# Mutating a minibinder against RpfC

The target is the sensory/regulatory protein RpfC from Opitutae. Its binding site is a mostly helical surface that mixes nonpolar and charged side chains. All structures and binding effects described here are predicted by computer, and none has been measured in a laboratory.

Target sequence: MTPSVSTPLPAVAPSPTARRGLQVLYAEDLPELRQLMRLVLTPEGHDLEAVADGSLALARLQEPSARFDLLITDHHMPVMNGLDLVRAVRRLPFAGRIIVFSSELDPQVYDAYVDLRVDQVLAKPVRPAALRRLIADLFPAPAPA

Starting binder, 78 residues: QKLSKEEKQELFEFELKQTIKKELIEDVSPLSASQLERLIKAVKNADFSDASEEEQEKIKLILKVLEEIYNEQKKKEQ

Predicted structure:
Amino acid sequence: MTPSVSTPLPAVAPSPTARRGLQVLYAEDLPELRQLMRLVLTPEGHDLEAVADGSLALARLQEPSARFDLLITDHHMPVMNGLDLVRAVRRLPFAGRIIVFSSELDPQVYDAYVDLRVDQVLAKPVRPAALRRLIADLFPAPAPA
Amino acid sequence: QKLSKEEKQELFEFELKQTIKKELIEDVSPLSASQLERLIKAVKNADFSDASEEEQEKIKLILKVLEEIYNEQKKKEQ
Repeated sequence: MTPSVSTPLPAVAPSPTARRGLQVLYAEDLPELRQLMRLVLTPEGHDLEAVADGSLALARLQEPSARFDLLITDHHMPVMNGLDLVRAVRRLPFAGRIIVFSSELDPQVYDAYVDLRVDQVLAKPVRPAALRRLIADLFPAPAPA
Repeated sequence: QKLSKEEKQELFEFELKQTIKKELIEDVSPLSASQLERLIKAVKNADFSDASEEEQEKIKLILKVLEEIYNEQKKKEQ
């Protein structure tokens, strides 16, 4: 006979102010950084699929079953870089948000991402708090009806 | 004889660590020892100070598990 513990648990995890359960596609050529991103996003309840380059990301987004809310890509990647990836994605019926990570951008590259309606370009190194805050801002919890 | 509150907490943390290890091994098994070392350094250097205390405690457990996996991978490569 073990009585249940009364009521301490509901206050432990405050309600998030942002939508949870996002489907995230992440293009990053370094596998250790793909795993780091999983550690950053999994506590927020998001599902991360990570791929090694832009051509793999594009192929995944072209699948009829693809349902991604958010594309995160590095700028520098082998095979297909982030800019080429975003150009190709903008030719798809992709309705999700796009974030780009770059360690250094010249103004012409930055302007190209702006023209392609990228939601944010973040300078590397990207802090987990800054990324999580940006995602929360892009995907606010639904307003009550 | 019942478990104390402290003994129940230790059992919970042990079980959580084993769950974390099982999940992480699947994700990090393709990594070399040098890639695992870089992941561990990146996690240590990442600023999680804005995260909840619960999340920060979970990150500490993840680091311990990653170090165990790293040591095992390092032995396999030697």

One part of the site runs from target Pro31 to Glu44, and the other from target Arg127 to Arg132. The binder faces them with three helices and the loops between them. Each mutant is made from the running best, initially the starting design, and compared with it.

## Asp50Thr

Binder Asp50, in the loop between helices 2 and 3, lies against target Ala129 and forms a salt bridge with target Arg132. What happens if it becomes threonine?

Prediction: The mutant underperforms in silico and is dropped. It cannot be placed reliably on the target. Losing a negative charge beside an arginine is a possible cause.

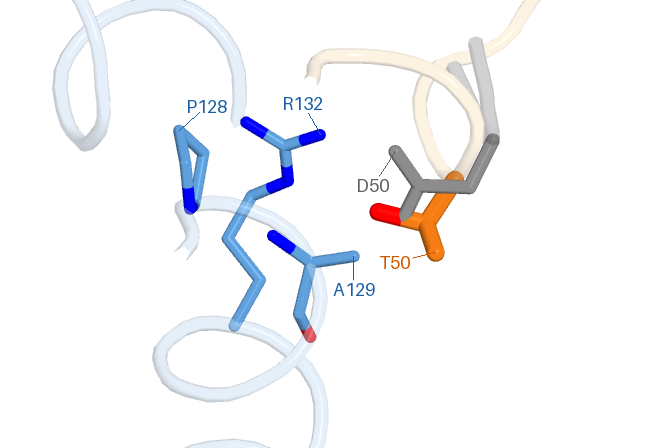
Asp50Thr overlaid on the earlier pose, with the old side chain in gray, the new one in orange, and target Pro128, Ala129 and Arg132 in blue. The close-ups each come from a single predicted structure, whose polar contacts are dashed; the description keeps to bonds found in a majority of the models.

## Leu31Trp

Binder Leu31, in the loop between helices 1 and 2, rests on target Pro31. How does tryptophan fare here?

Prediction: Predicted affinity is higher, and this mutant becomes the running best. Trp31 covers target Pro31, Glu32 and Gln35, so its broad ring probably buries more surface. The binder also shifts. Its Ala46 and Phe48 meet target Leu36, while its Leu39 leaves that residue, its Asp50 loses the bridge to target Arg132, and its Glu55 leaves target Pro43.

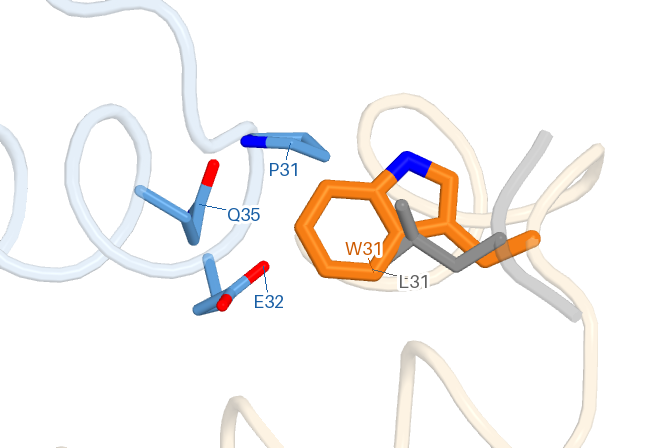
Leu31Trp beside target Pro31, Glu32 and Gln35, with the old binder overlaid on the new pose.

## Gln35Asn

In helix 2, binder Gln35 only grazes target Pro31. Does shortening it to asparagine matter?

Prediction: The mutant comes out far behind in the prediction and is discarded, with no dependable binding arrangement. So light a contact does not explain so large a loss.

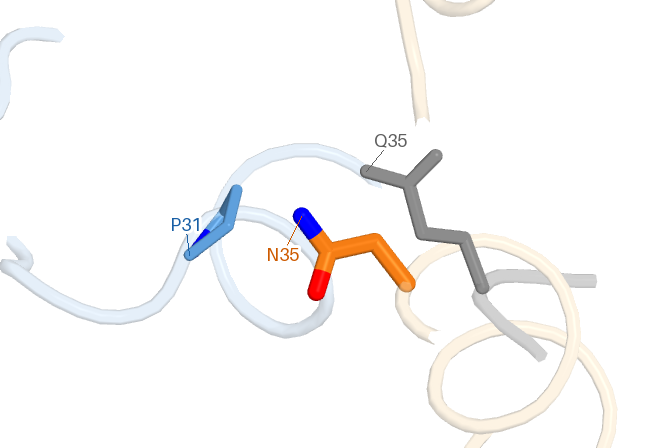
Binder Gln35Asn near target Pro31.

## Ala51Trp

Binder Ala51, in the loop before helix 3, just brushes target Arg132. What does a tryptophan do in its place?

Prediction: The mutation is favored by the calculation and joins Leu31Trp in the running best. Trp51 lies against target Val40, Pro128 and Arg132, spanning both parts of the site. An aromatic ring suits these nonpolar residues and the flat face of arginine, which probably outweighs binder Phe48 losing contact with target Leu36 and Val40.

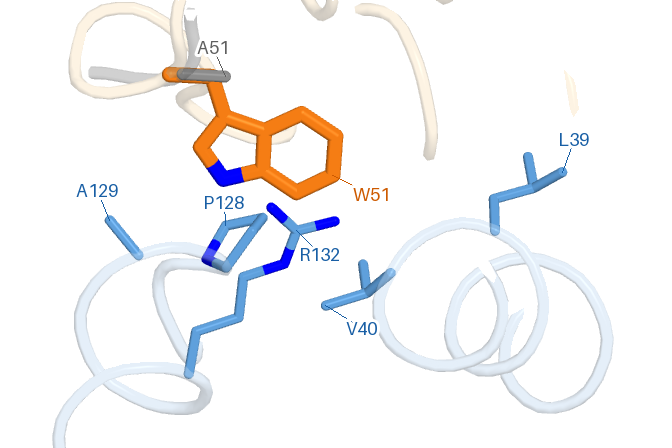
Ala51Trp among target Leu39, Val40, Pro128, Ala129 and Arg132.

## Glu55Gln

Binder Glu55, in helix 3, now forms a salt bridge with target Arg132 but also sits near the like charge of target Glu44. What follows if neutral glutamine replaces it?

Prediction: The mutant is far inferior by the score, so Glu55 stays. Its placement is too uncertain to assign contacts. Glutamine is about the size of glutamate, which suggests that the attraction to Arg132 matters more than the repulsion from Glu44.

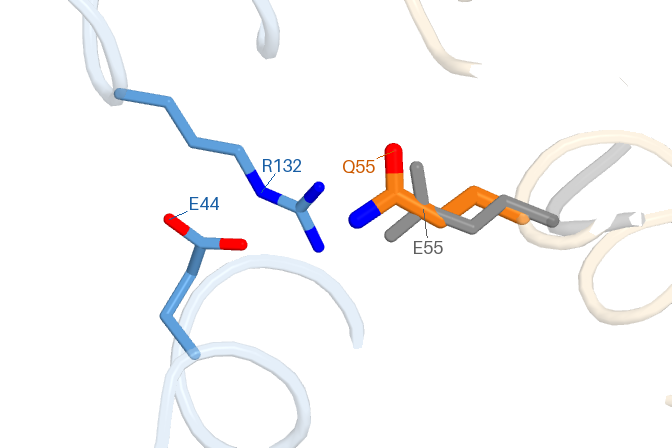
Glu55Gln overlaid on the earlier pose, with target Glu44 and Arg132.

## Glu55Lys

What if binder Glu55, paired with target Arg132 and close to target Glu44, reverses its charge by becoming lysine?

Prediction: Predicted affinity is lower, and the running best stands. Lys55 pairs with target Glu44 and touches target Pro43. Binder Asp50 regains target Arg132 and binder Phe48 regains target Val40, while binder Trp51 trades target Pro128 for Pro43 and binder Ala46 leaves target Leu36. The new contacts apparently do not repay those given up.

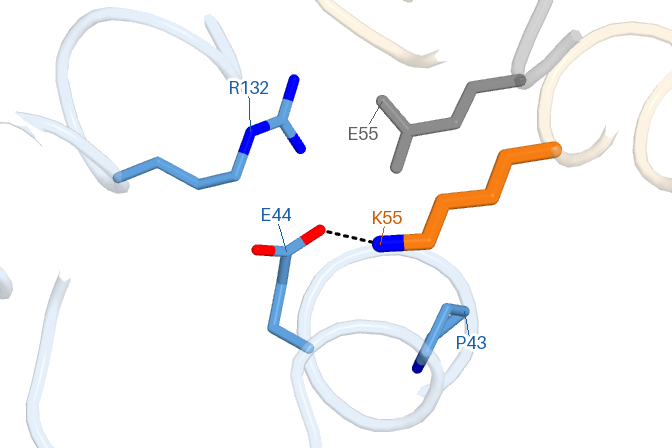
Glu55Lys with target Pro43, Glu44 and Arg132.

## Leu39Phe

Binder Leu39, in helix 2, sits against target Glu32 and Gln35. How does the larger phenylalanine compare?

Prediction: It is disfavored by the calculation, and leucine stays. Phe39 keeps both contacts and adds target Leu36 and Leu39, so the contacts alone do not explain the result. The rigid ring may fit awkwardly between the helices.

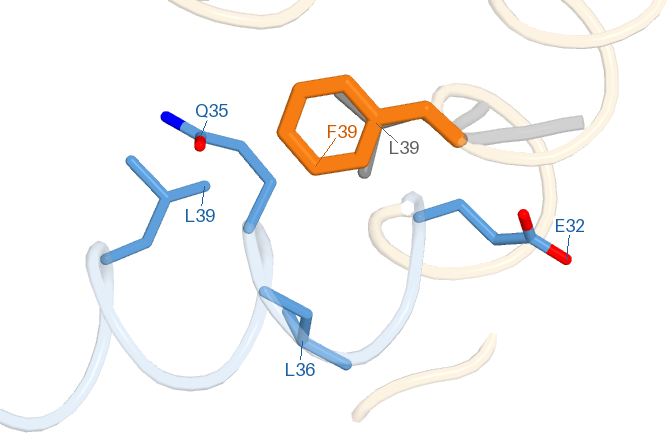
Binder Leu39Phe with target Glu32, Gln35, Leu36 and Leu39.

## Ala42Ile and Glu55Asp

Binder Ala42, in helix 2, lightly touches target Leu33 and Leu36, while binder Glu55 pairs with target Arg132. What comes of enlarging the first to isoleucine and shortening the second to aspartate?

Prediction: The double mutant underperforms badly in silico and is set aside. No trustworthy pose emerges. Isoleucine may crowd the interface, or aspartate may fall short of Arg132, but this mutant cannot separate the two effects.

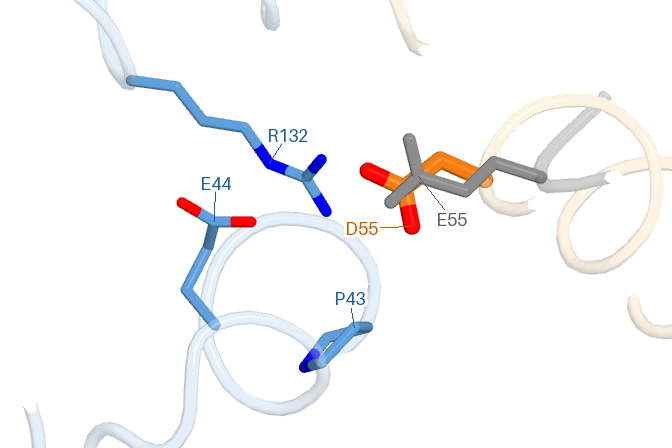
Glu55Asp overlaid on the earlier pose, with target Pro43, Glu44 and Arg132.

## Leu39Gln and Ala46Ser

Binder Leu39 contacts target Glu32 and Gln35, and binder Ala46, in the loop after helix 2, nestles against target Leu36 and Pro128. What if they become glutamine and serine?

Prediction: Predicted affinity is much lower, and neither mutation is kept. The binder's position is left uncertain. Polar groups are costly to bury without hydrogen-bond partners, which could be the trouble at either position or both.

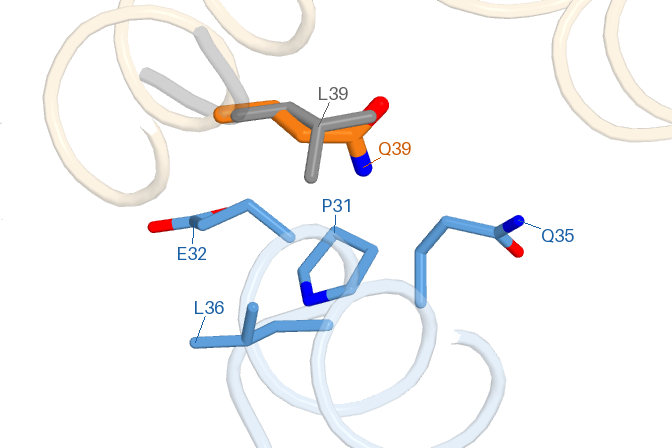
Binder Leu39Gln overlaid on the earlier pose, with target Pro31, Glu32, Gln35 and Leu36.

## Lys58Tyr

Binder Lys58, in helix 3, has no consistent partner on the target. What does tyrosine bring?

Prediction: This mutant comes out behind in the prediction and is not carried forward. Tyr58 reaches target Leu9 and Val12, near the start of the chain and outside the main site. Those added contacts do not account for the decline.

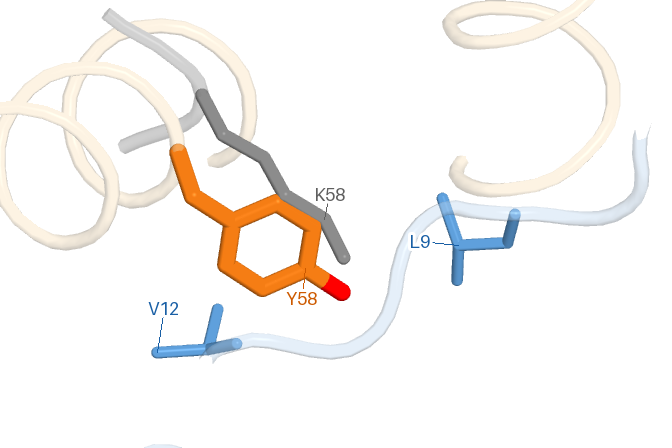
Lys58Tyr near target Leu9 and Val12, with the old binder overlaid on the new pose.

## Asp27Gln and Val43Ile

Binder Asp27, in helix 1, touches target Gln35 and hydrogen-bonds to it. Binder Val43, in helix 2, skims target Leu36 and Leu39. How do glutamine at 27 and isoleucine at 43 fare together?

Prediction: The pair outperforms the running best in silico, and both mutations are carried forward. Gln27 preserves the contact and the hydrogen bond, Ile43 settles against target Leu39, and binder Trp51 adds target Ala129. Isoleucine's extra carbon plausibly fills a nonpolar gap, although neither mutation can be credited alone.

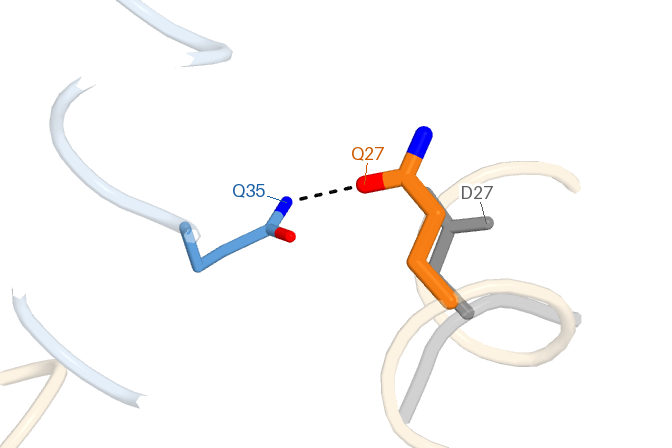
Asp27Gln beside target Gln35, with the old binder overlaid on the new pose.

## Thr19Tyr and Lys58Tyr

Neither binder Thr19, in helix 1, nor binder Lys58 makes lasting contact with the target. What happens when both become tyrosine?

Prediction: The result is inferior by the score, and both mutations are dropped. Tyr19 finds no regular partner, while Tyr58 meets target Leu9 and Pro10. The binder shifts and its Gln27 no longer fits closely against target Gln35, which may contribute to the loss.

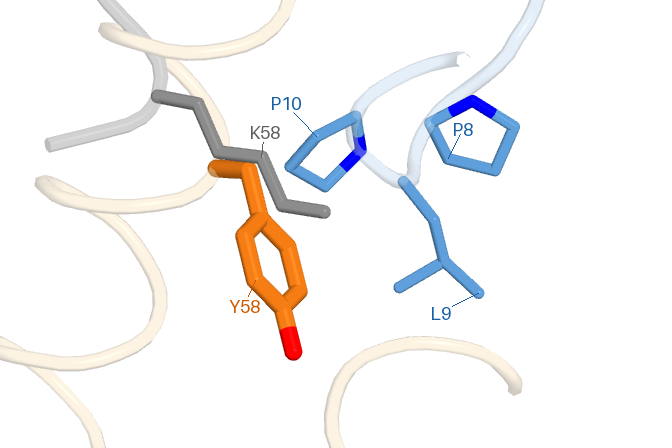
Lys58Tyr with target Pro8, Leu9 and Pro10.

## Glu55Gln with Gln27 and Ile43 in place

In the updated running best, binder Glu55 still bridges to target Arg132 near target Glu44. How does glutamine do in this setting?

Prediction: It is strongly disfavored by the calculation and is not kept. Gln55 makes only glancing contact with Glu44, and binder Ala46 leaves target Leu36. The missing salt bridge is again the likely cause.

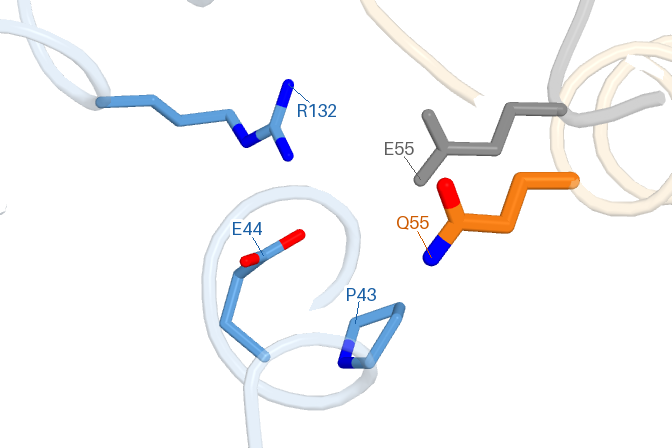
Glu55Gln with target Pro43, Glu44 and Arg132.

## Glu55Asp

Binder Glu55 holds its negative charge against target Arg132. What does aspartate, with the same charge on a shorter side chain, do as a single mutation?

Prediction: Predicted affinity is far lower, so glutamate remains. Asp55 holds no persistent contact with the target, which suggests that reach matters as well as charge. This mutation could be enough to explain the earlier result with Ala42Ile, whose own effect remains unknown.

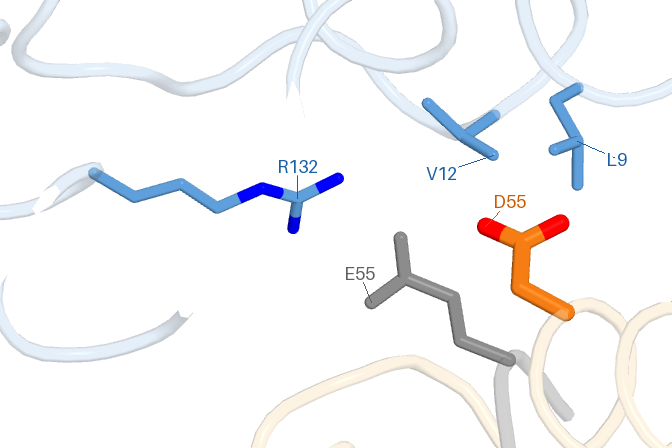
Glu55Asp with target Leu9, Val12 and Arg132.

## Glu6Lys

Binder Glu6, early in helix 1, has no regular contact with the target. Does reversing its charge with lysine make a difference?

Prediction: The mutant comes out about level in the prediction, and the running best is unchanged. Lys6 does not engage the target either, so the charge here probably has little bearing on the interface.

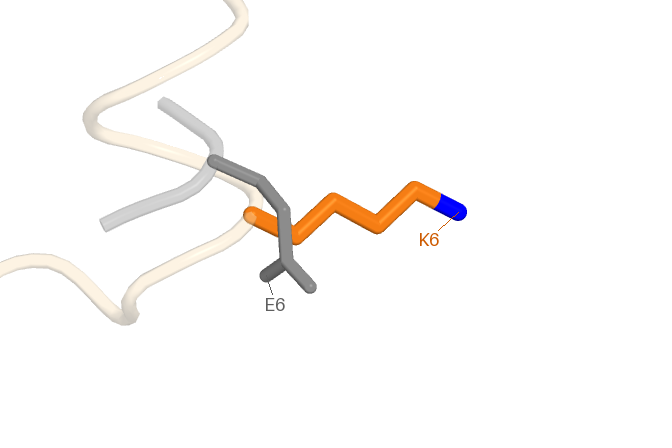
Glu6Lys, with no target residue near enough to be drawn.

## Lys58Tyr with Gln27 and Ile43 in place

Binder Lys58 still lacks a stable partner on the target. What does tyrosine alone do in the present running best?

Prediction: The mutant underperforms in silico, and lysine stays. Tyr58 makes no sustained contact this time, though binder Asp47 comes to rest against target Arg127. Tyrosine is disfavored whether or not it touches the target, and the contacts do not reveal why.

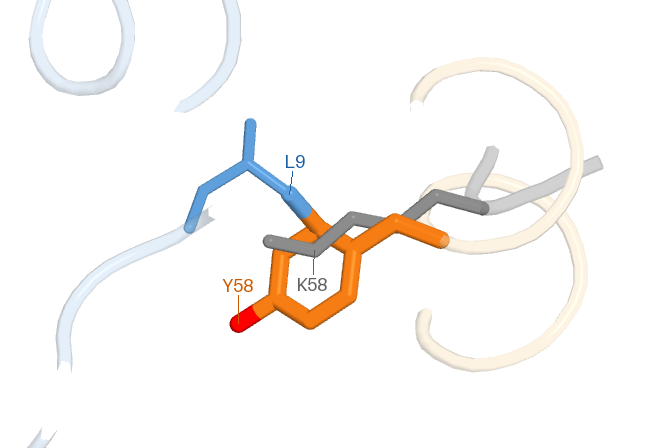
Lys58Tyr with target Leu9.

## Glu55Arg

Binder Glu55 has the opposite charge of target Arg132 and the like charge of target Glu44 close by. How does a long, positive arginine fare there?

Prediction: By the score it is far inferior, and it is rejected. Arg55 forms a salt bridge with Glu44, lies against target Pro43 and hydrogen-bonds to that residue's backbone. However, the bridge to Arg132 is gone, binder Asp50 loses its bridge to target Arg127, and binder Ala46 leaves target Leu36. As with lysine, pairing with Glu44 seems a poor exchange.

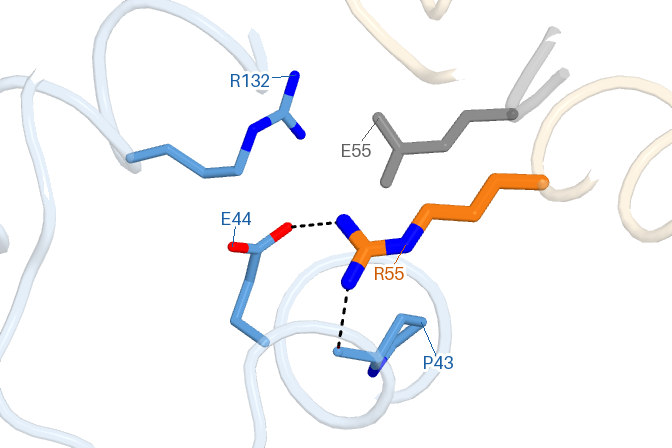
Glu55Arg with target Pro43, Glu44 and Arg132.

## The design with Asp27Gln, Leu31Trp, Val43Ile and Ala51Trp

The best design overall carries these four mutations. It comes out far ahead of the starting design in the prediction, and its interface is modelled with confidence.

Final sequence: QKLSKEEKQELFEFELKQTIKKELIEQVSPWSASQLERLIKAIKNADFSDWSEEEQEKIKLILKVLEEIYNEQKKKEQ

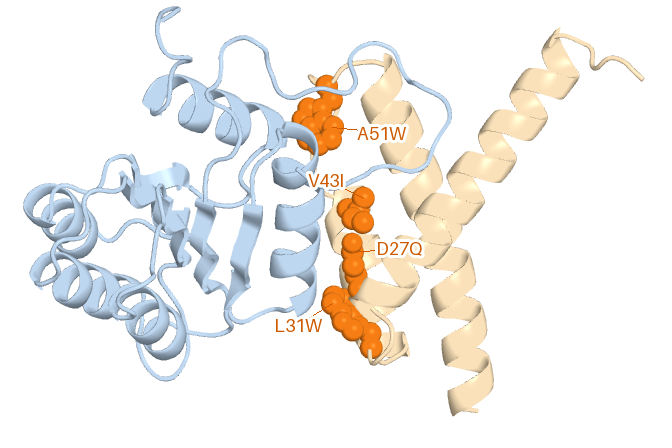
The whole final complex, with the target in pale blue, the binder in pale orange, and side chains that differ from the start as orange spheres.

## What does this target want from a binder?

The predictions favor large aromatic side chains at two loop positions, each supported by a single mutation. Binder Trp31 covers target Pro31, Glu32 and Gln35, and binder Trp51 spans target Val40, Pro128, Ala129 and Arg132. Between them, they favor modest aliphatic side chains at binder Leu39, Ile43 and Ala46, facing the target helix from Glu32 to Leu39. Binder Gln27 supplies a hydrogen bond to target Gln35. The evidence for Gln27, Ile43 and Ala46 comes only from double mutants.

They also favor acidic residues opposite the target's arginines. Binder Asp47 and Asp50 pair with target Arg127, and binder Glu55 appears to need both its charge and its length to pair with target Arg132. Three positions that are never mutated complete the modelled interface: binder Arg38, Phe48 and Ile62 meet target Glu32, Pro128 and Leu39, respectively.

The predictions argue against neutralizing, shortening or reversing the charge of binder Glu55, despite the nearby target Glu44. In the binder they also disfavor threonine at 50, asparagine at 35, phenylalanine at 39, tyrosine at 58, and polar residues at 39 and 46 together. Extra contacts alone are no guide: the favored designs add nonpolar coverage of the main site while keeping acidic side chains facing its arginines.